Engineer: The target is a DUF6292 domain-containing protein from Amycolatopsis: MDIDDSTPQWRRLCHYVSEVAVAVGVGPEACCCSPDTRANAYIAVEHRIPRYAERDVALLWDEENGWAVAVETGCGEDLLVLHYLDGEITPAPDVVADFLDSVVLSTPAATPHPIG

The starting binder is a nanobody, numbered sequentially: QVQLQESGGGLVMTGGSLRLSCAVSGRIYDNDVIAWFRQAPGKEREFVSGMRWSDGSTYSADSVKDRFTISRDKTKNTVYLQMNSLKPEDTAVYYCAAYTLIGGPIYFDPEFYLYWGQGTQVTVSS

Computed backbone of the complex, before any changes:
């Protein structure tokens, strides 16, 4: 389902995303909402994940899967998803903030692959 | 998010066939990629074949694309590698691996794969 960027629905999504951005410590300038075929959003966060210390971290959202924590790969266009937040598609902003903190804490500095 | 368990390895003669299975447990997402890798003695782990879960699109390494086919059974959450016309150089430990990537093609570098099975040995005898 496409969301036209002029609808109240779209504006409510963007507002919700901006509230999540505040909860994770960044401003609305760090957010991008897209009304493409599937509504999605991106928040550039200042957190660093020790295993991926050189890579920028983002929160991603889409209407089917909800929130995820990801790191940028390659030339900065691809996003490696580390974890999805289980449960509601649009949970309270502080739930998303807690989720991000938990991923940062549970992803320790670089280690061998699990099978190594 | 996912756990992977391979099965189906064994000893087979040159020219024979074998089907490997990768049982996937846990939550599978649309952007998940599940792939087979292999590692022969003294060699680096190399990409064999991969599949994007959402649309079933696949990519296989040139060395195997005419002989190996990746497939899935969504009702069993299982990914298969059908290996035909096996050669001694196909001897390796075969691994099932997975990651989730938004944006790009199926990646071949093991570094991007976050989840790995324990591996299953395939030995192709002369």
């Amino acid at each position: 389902m496409d969301i036209d960027d002029s609808t109240p629905q779209w504006r409510r999504l963007c507002h919700y995303v901006s509230e999540v951005a505040v909860a994770v410590g960044v401003g609305p300038e760090a957010c991008c909402c897209s009304p493409d075929t599937r509504a999605n959003a991106y928040i550039a966060v200042e957190h660093r994940i020790p295993r991926y210390a050189e890579r920028d971290v983002a929160l991603l959202w889409d209407e089917e899967n909800g929130w995820a924590v990801a790191v940028e790969t390659g030339c900065g266009e691809d996003l490696l998803v580390l974890h999805y937040l289980d449960g509601e598609i649009t949970p309270a902003p502080d739930v998303v903030a807690d989720f991000l903190d938990s991923v940062v804490l549970s992803t320790p500095a670089a280690t061998p692959h699990p099978i190594g | 998010q996912v756990q992977l368990q391979e099965s189906g390895g064994g000893l087979v003669m040159t020219g024979g066939s074998l089907r490997l299975s990768c049982a996937v447990s846990g939550r599978i997402y649309d952007n998940d990629v599940i792939a087979w890798f292999r590692q022969a003695p003294g060699k680096e782990r190399e990409f064999v074949s991969g599949m994007r879960w959402s649309d079933g699109s696949t990519y296989s390494a040139d060395s195997v694309k005419d002989r190996f086919t990746i497939s899935r059974d969504k009702t069993k959450n299982t990914v298969y590698l059908q290996m035909n016309s096996l050669k001694p150089e196909d001897t390796a430990v075969y691994y099932c691996a997975a990651y989730t990537l938004i944006g790009g093609p199926i990646y071949f570098d093991p570094e991007f794969y976050l989840y790995w099975g324990q591996g299953t040995q395939v030995t192709v005898s002369s």

Analyst: All structures and effects on binding here are computed, and none has been tested experimentally.

Engineer: Should T100F/G103N, both in CDR3, bind worse than our starting template?

Analyst: Yes, it is predicted to bind worse. The binder's T100 makes a backbone hydrogen bond with target V81 and rests against V81 and Y84, while its G103 only grazes target D78. The changed design has no reliable pose. Added bulk or lost glycine flexibility could be responsible, but the two changes cannot be separated.

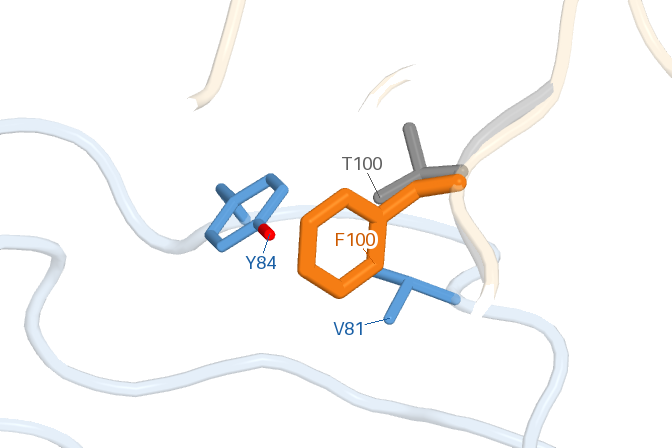
T100F is shown with the old side chain in gray, the new one in orange and target residues V81 and Y84 in blue. These views use one predicted model apiece and draw its polar contacts as dashes; the text follows the consensus of the predictions, so the two can differ.

Engineer: Does P105T, also in CDR3, bind less or more avidly than the template?

Analyst: Far more avidly, by prediction, so it becomes the template. Proline has no stable target contact, whereas threonine hydrogen-bonds to target D78, as the binder's G104 stops doing so. Binder Y107 gains packing on target C75, framework R45 reaches target H113, and binder D30 no longer sits near the like-charged target E64. Threonine offers hydrogen-bond donors that proline lacks, which probably suits the acidic D78.

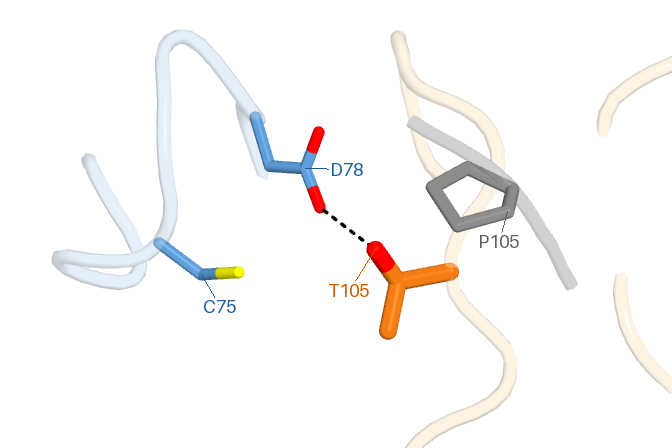
P105T is shown with target C75 and D78.

Engineer: How does R27N/L114F fare?

Analyst: It fares better in the predictions, and both changes carry forward. In CDR1, R27 has no consistent contact and N27 just brushes target D86. In CDR3, L114 packs against target Y52 and L82. F114 keeps those, adds R51, H83 and T107, and forms a backbone hydrogen bond to R51 as binder E111 loses one. Binder Y115 also gains a bond to the target's L82 backbone. The ring may fill this patch more fully, though this design alone cannot assign credit.

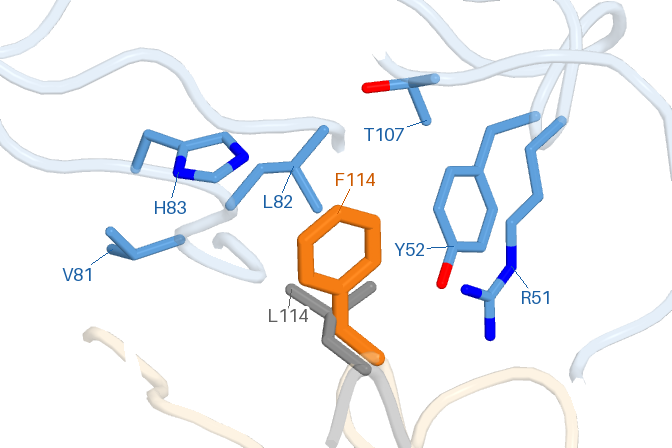
L114F is shown with target R51, Y52, L82, H83 and T107.

Engineer: Should T100L bind worse than the new template?

Analyst: Yes, far worse in the model, so threonine stays. Leucine retains the backbone bond and packing with target V81 and adds Y84, while binder W116 picks up target H113. These contacts don't explain the drop. Possibly the small, beta-branched threonine better supports pairing with the target strand.

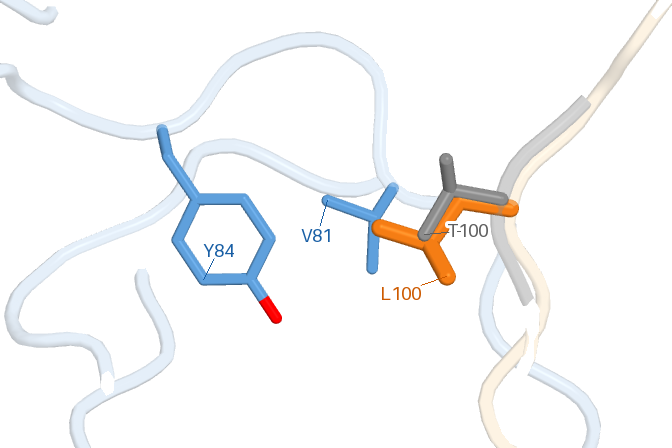
T100L is shown with target V81 and Y84.

Engineer: Is N27R less or more avid?

Analyst: About equally avid, as modeled, so N27 stays. A glancing contact with target D86 gives way to one with N65. Since this undoes half of R27N/L114F without clear cost, phenylalanine probably supplied that gain.

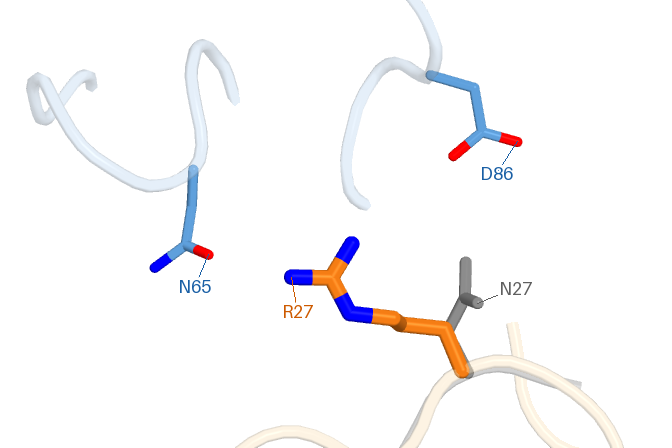
N27R is shown with target N65 and D86.

Engineer: How does G104S, in CDR3, compare?

Analyst: It is expected to fare better, and it joins the template. Glycine and serine both only skim target D78, so the contacts offer no explanation. Serine might steady the loop by restricting its backbone.

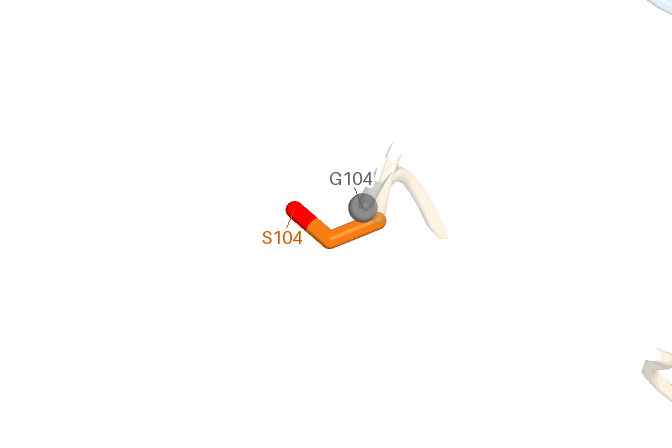
G104S is shown, with no target residue close enough to draw.

Engineer: Should the CDR1 pair N27R/D30K bind worse than that?

Analyst: No, the prediction is about the same, and neither is kept. Arginine turns the light touch on target D86 into a salt bridge. D30 has no regular partner, while K30 lies near the target's positively charged R38. Attraction and repulsion may cancel, or both may matter little.

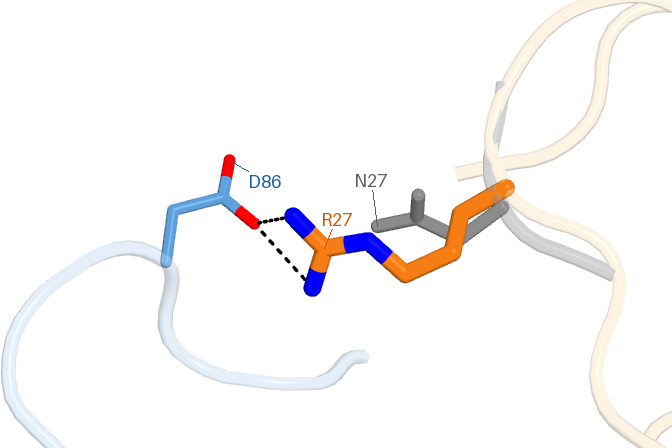
N27R is shown with target D86.

Engineer: With S104 in place, is T100L less or more avid than the template?

Analyst: Less avid, by prediction, and it is dropped. Leucine again preserves threonine's contacts with target V81 and adds Y84, and binder T105 now packs on target C75. Extra contact again fails to help, suggesting that position 100 prefers threonine's shape or polarity.

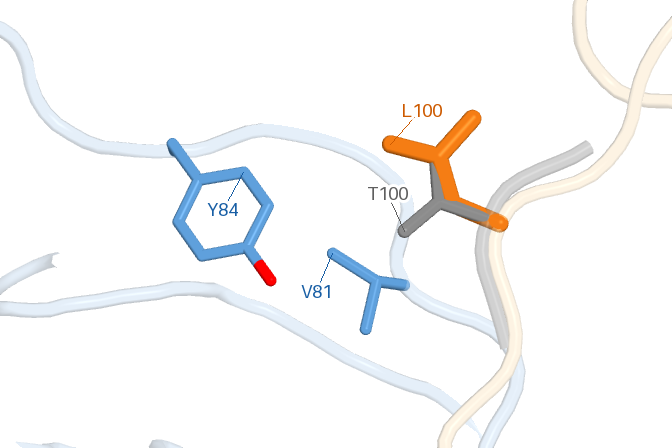
T100L is shown with target V81 and Y84.

Engineer: How does N27R/P110Q fare?

Analyst: About equally in the model, so the template stands. Arginine trades asparagine's slight contact with target D86 for a hydrogen bond to N65. In CDR3, P110 grazes target R51, while glutamine finds no lasting partner. Both positions seem peripheral.

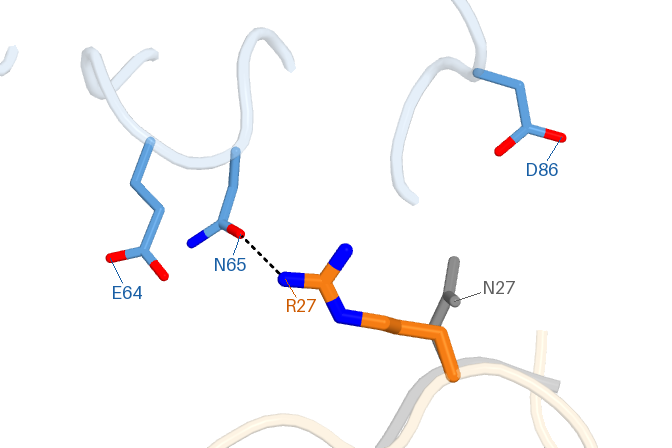
N27R is shown with target E64, N65 and D86.

Engineer: Should N27R alone bind worse than this template?

Analyst: No, it is predicted to bind about the same, and N27 remains. Arginine again leaves target D86 to hydrogen-bond with N65. Its shifting partners across designs suggest a mobile side chain whose bonds gain little over those with water.

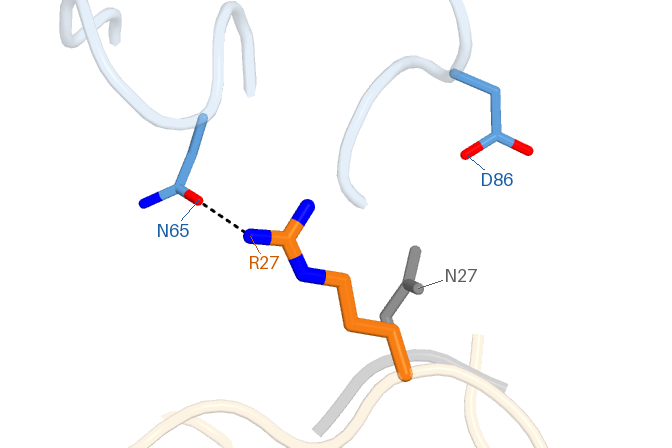
N27R is shown with target N65 and D86.

Engineer: Is Y107H, in CDR3, less or more avid?

Analyst: Far less avid, in the prediction, so tyrosine stays. It hydrogen-bonds to target T73 and D78 and lies against T73 and C75. With histidine, the complex cannot be placed with confidence. The shorter side chain probably cannot provide the same combination of packing and polar reach.

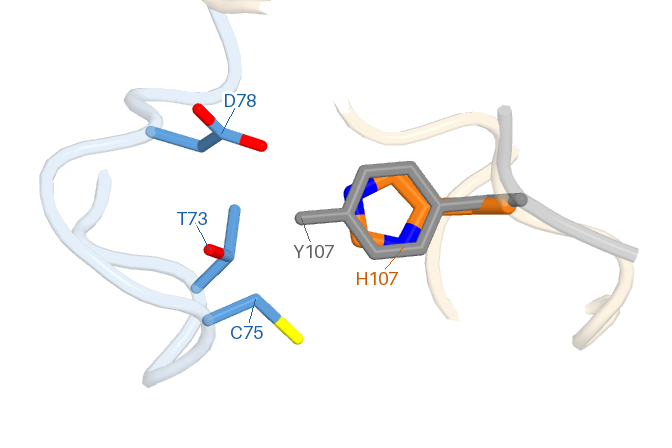
Y107H is shown with target T73, C75 and D78.

Engineer: How does I102V do, in the same loop?

Analyst: About equally well, as computed, and I102 is retained. Valine keeps the backbone hydrogen bond with target L79 but loses isoleucine's packing on L79 and V81. Both are beta-branched and suit strands, so backbone pairing may matter more here than the extra carbon.

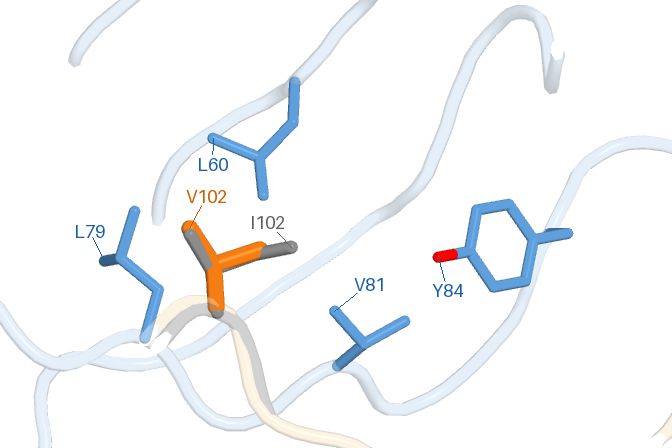
I102V is shown with target L60, L79, V81 and Y84.

Engineer: Should Y99W, also in CDR3, bind worse than the template?

Analyst: Yes, far worse by prediction, and it is set aside. Tyrosine rests on target L80, whereas the tryptophan design yields no dependable pose. The larger double ring may not fit beside the paired strands.

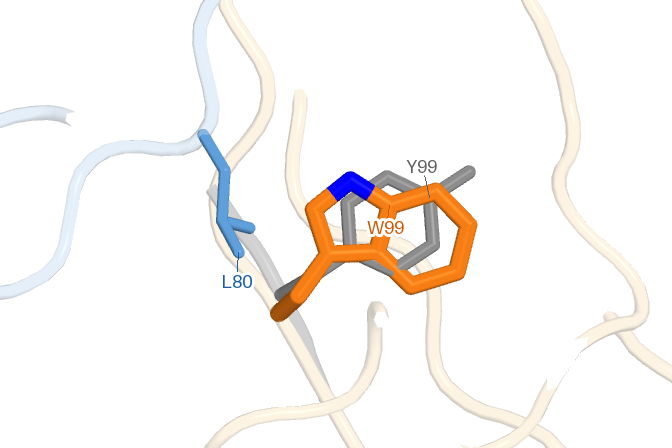
Y99W is shown with target L80.

Engineer: Is P110Q by itself less or more avid?

Analyst: It is modeled as about equally avid, so proline stays. The faint contact with target R51 disappears and nothing steady replaces it, suggesting that the interface depends little on this side chain.

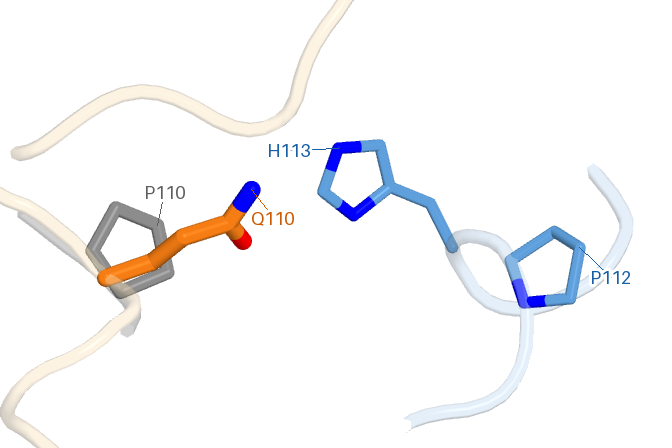
P110Q is shown with target P112 and H113.

Engineer: How does Y107R fare?

Analyst: Far worse in the predictions, so it is not kept. Tyrosine's contacts with target T73, C75 and D78 give way to an uncertain pose. Arginine could in principle pair with D78, but its result and histidine's together suggest that the site needs tyrosine's particular ring and hydroxyl.

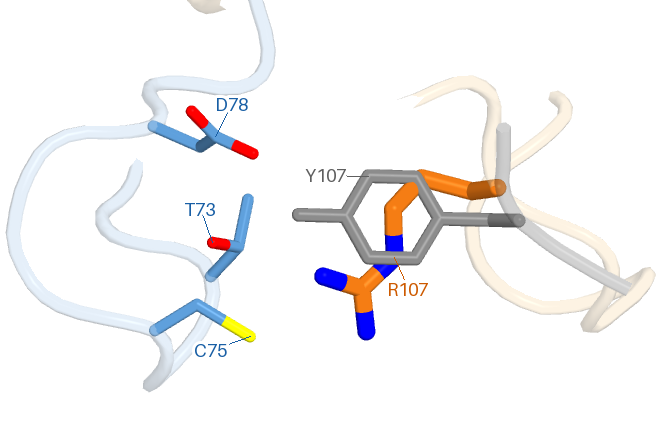
Y107R is shown with target T73, C75 and D78.

Engineer: Which design is best overall?

Analyst: The one carrying R27N/G104S/P105T/L114F, which has a confidently modeled interface and is predicted to bind far better than the start: QVQLQESGGGLVMTGGSLRLSCAVSGNIYDNDVIAWFRQAPGKEREFVSGMRWSDGSTYSADSVKDRFTISRDKTKNTVYLQMNSLKPEDTAVYYCAAYTLIGSTIYFDPEFYFYWGQGTQVTVSS

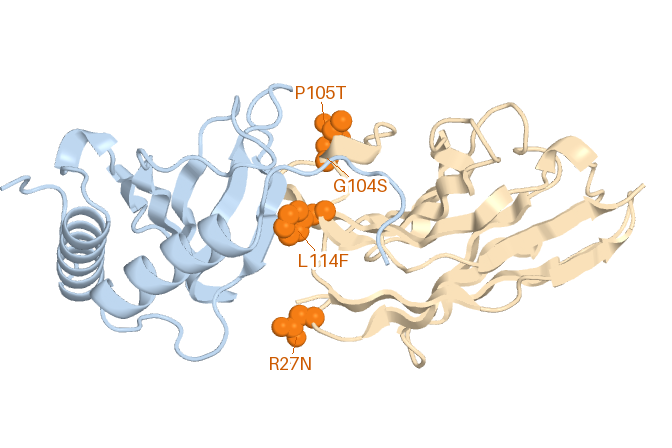
The final complex shows the target in pale blue, the binder in pale orange and the side chains that differ from the start as orange spheres.

Engineer: What does this target want from a binder?

Analyst: The predictions favor a CDR3 that pairs its backbone with the target strand at L79 and V81, using threonine at binder position 100 and isoleucine or valine at 102, with Y99 resting on target L80. At the target loop holding T73, C75 and D78, they favor binder Y107, a hydrogen-bonding threonine at 105 and serine over glycine at 104. Phenylalanine at 114 appears to suit the patch around target Y52, L82 and H83, and binder E111 makes a salt bridge with target R55, though it is never varied.

The changes tried at binder positions 27, 30 and 110 make little predicted difference. The ones to avoid are tryptophan at 99, larger hydrophobic side chains at 100, and histidine or arginine at 107.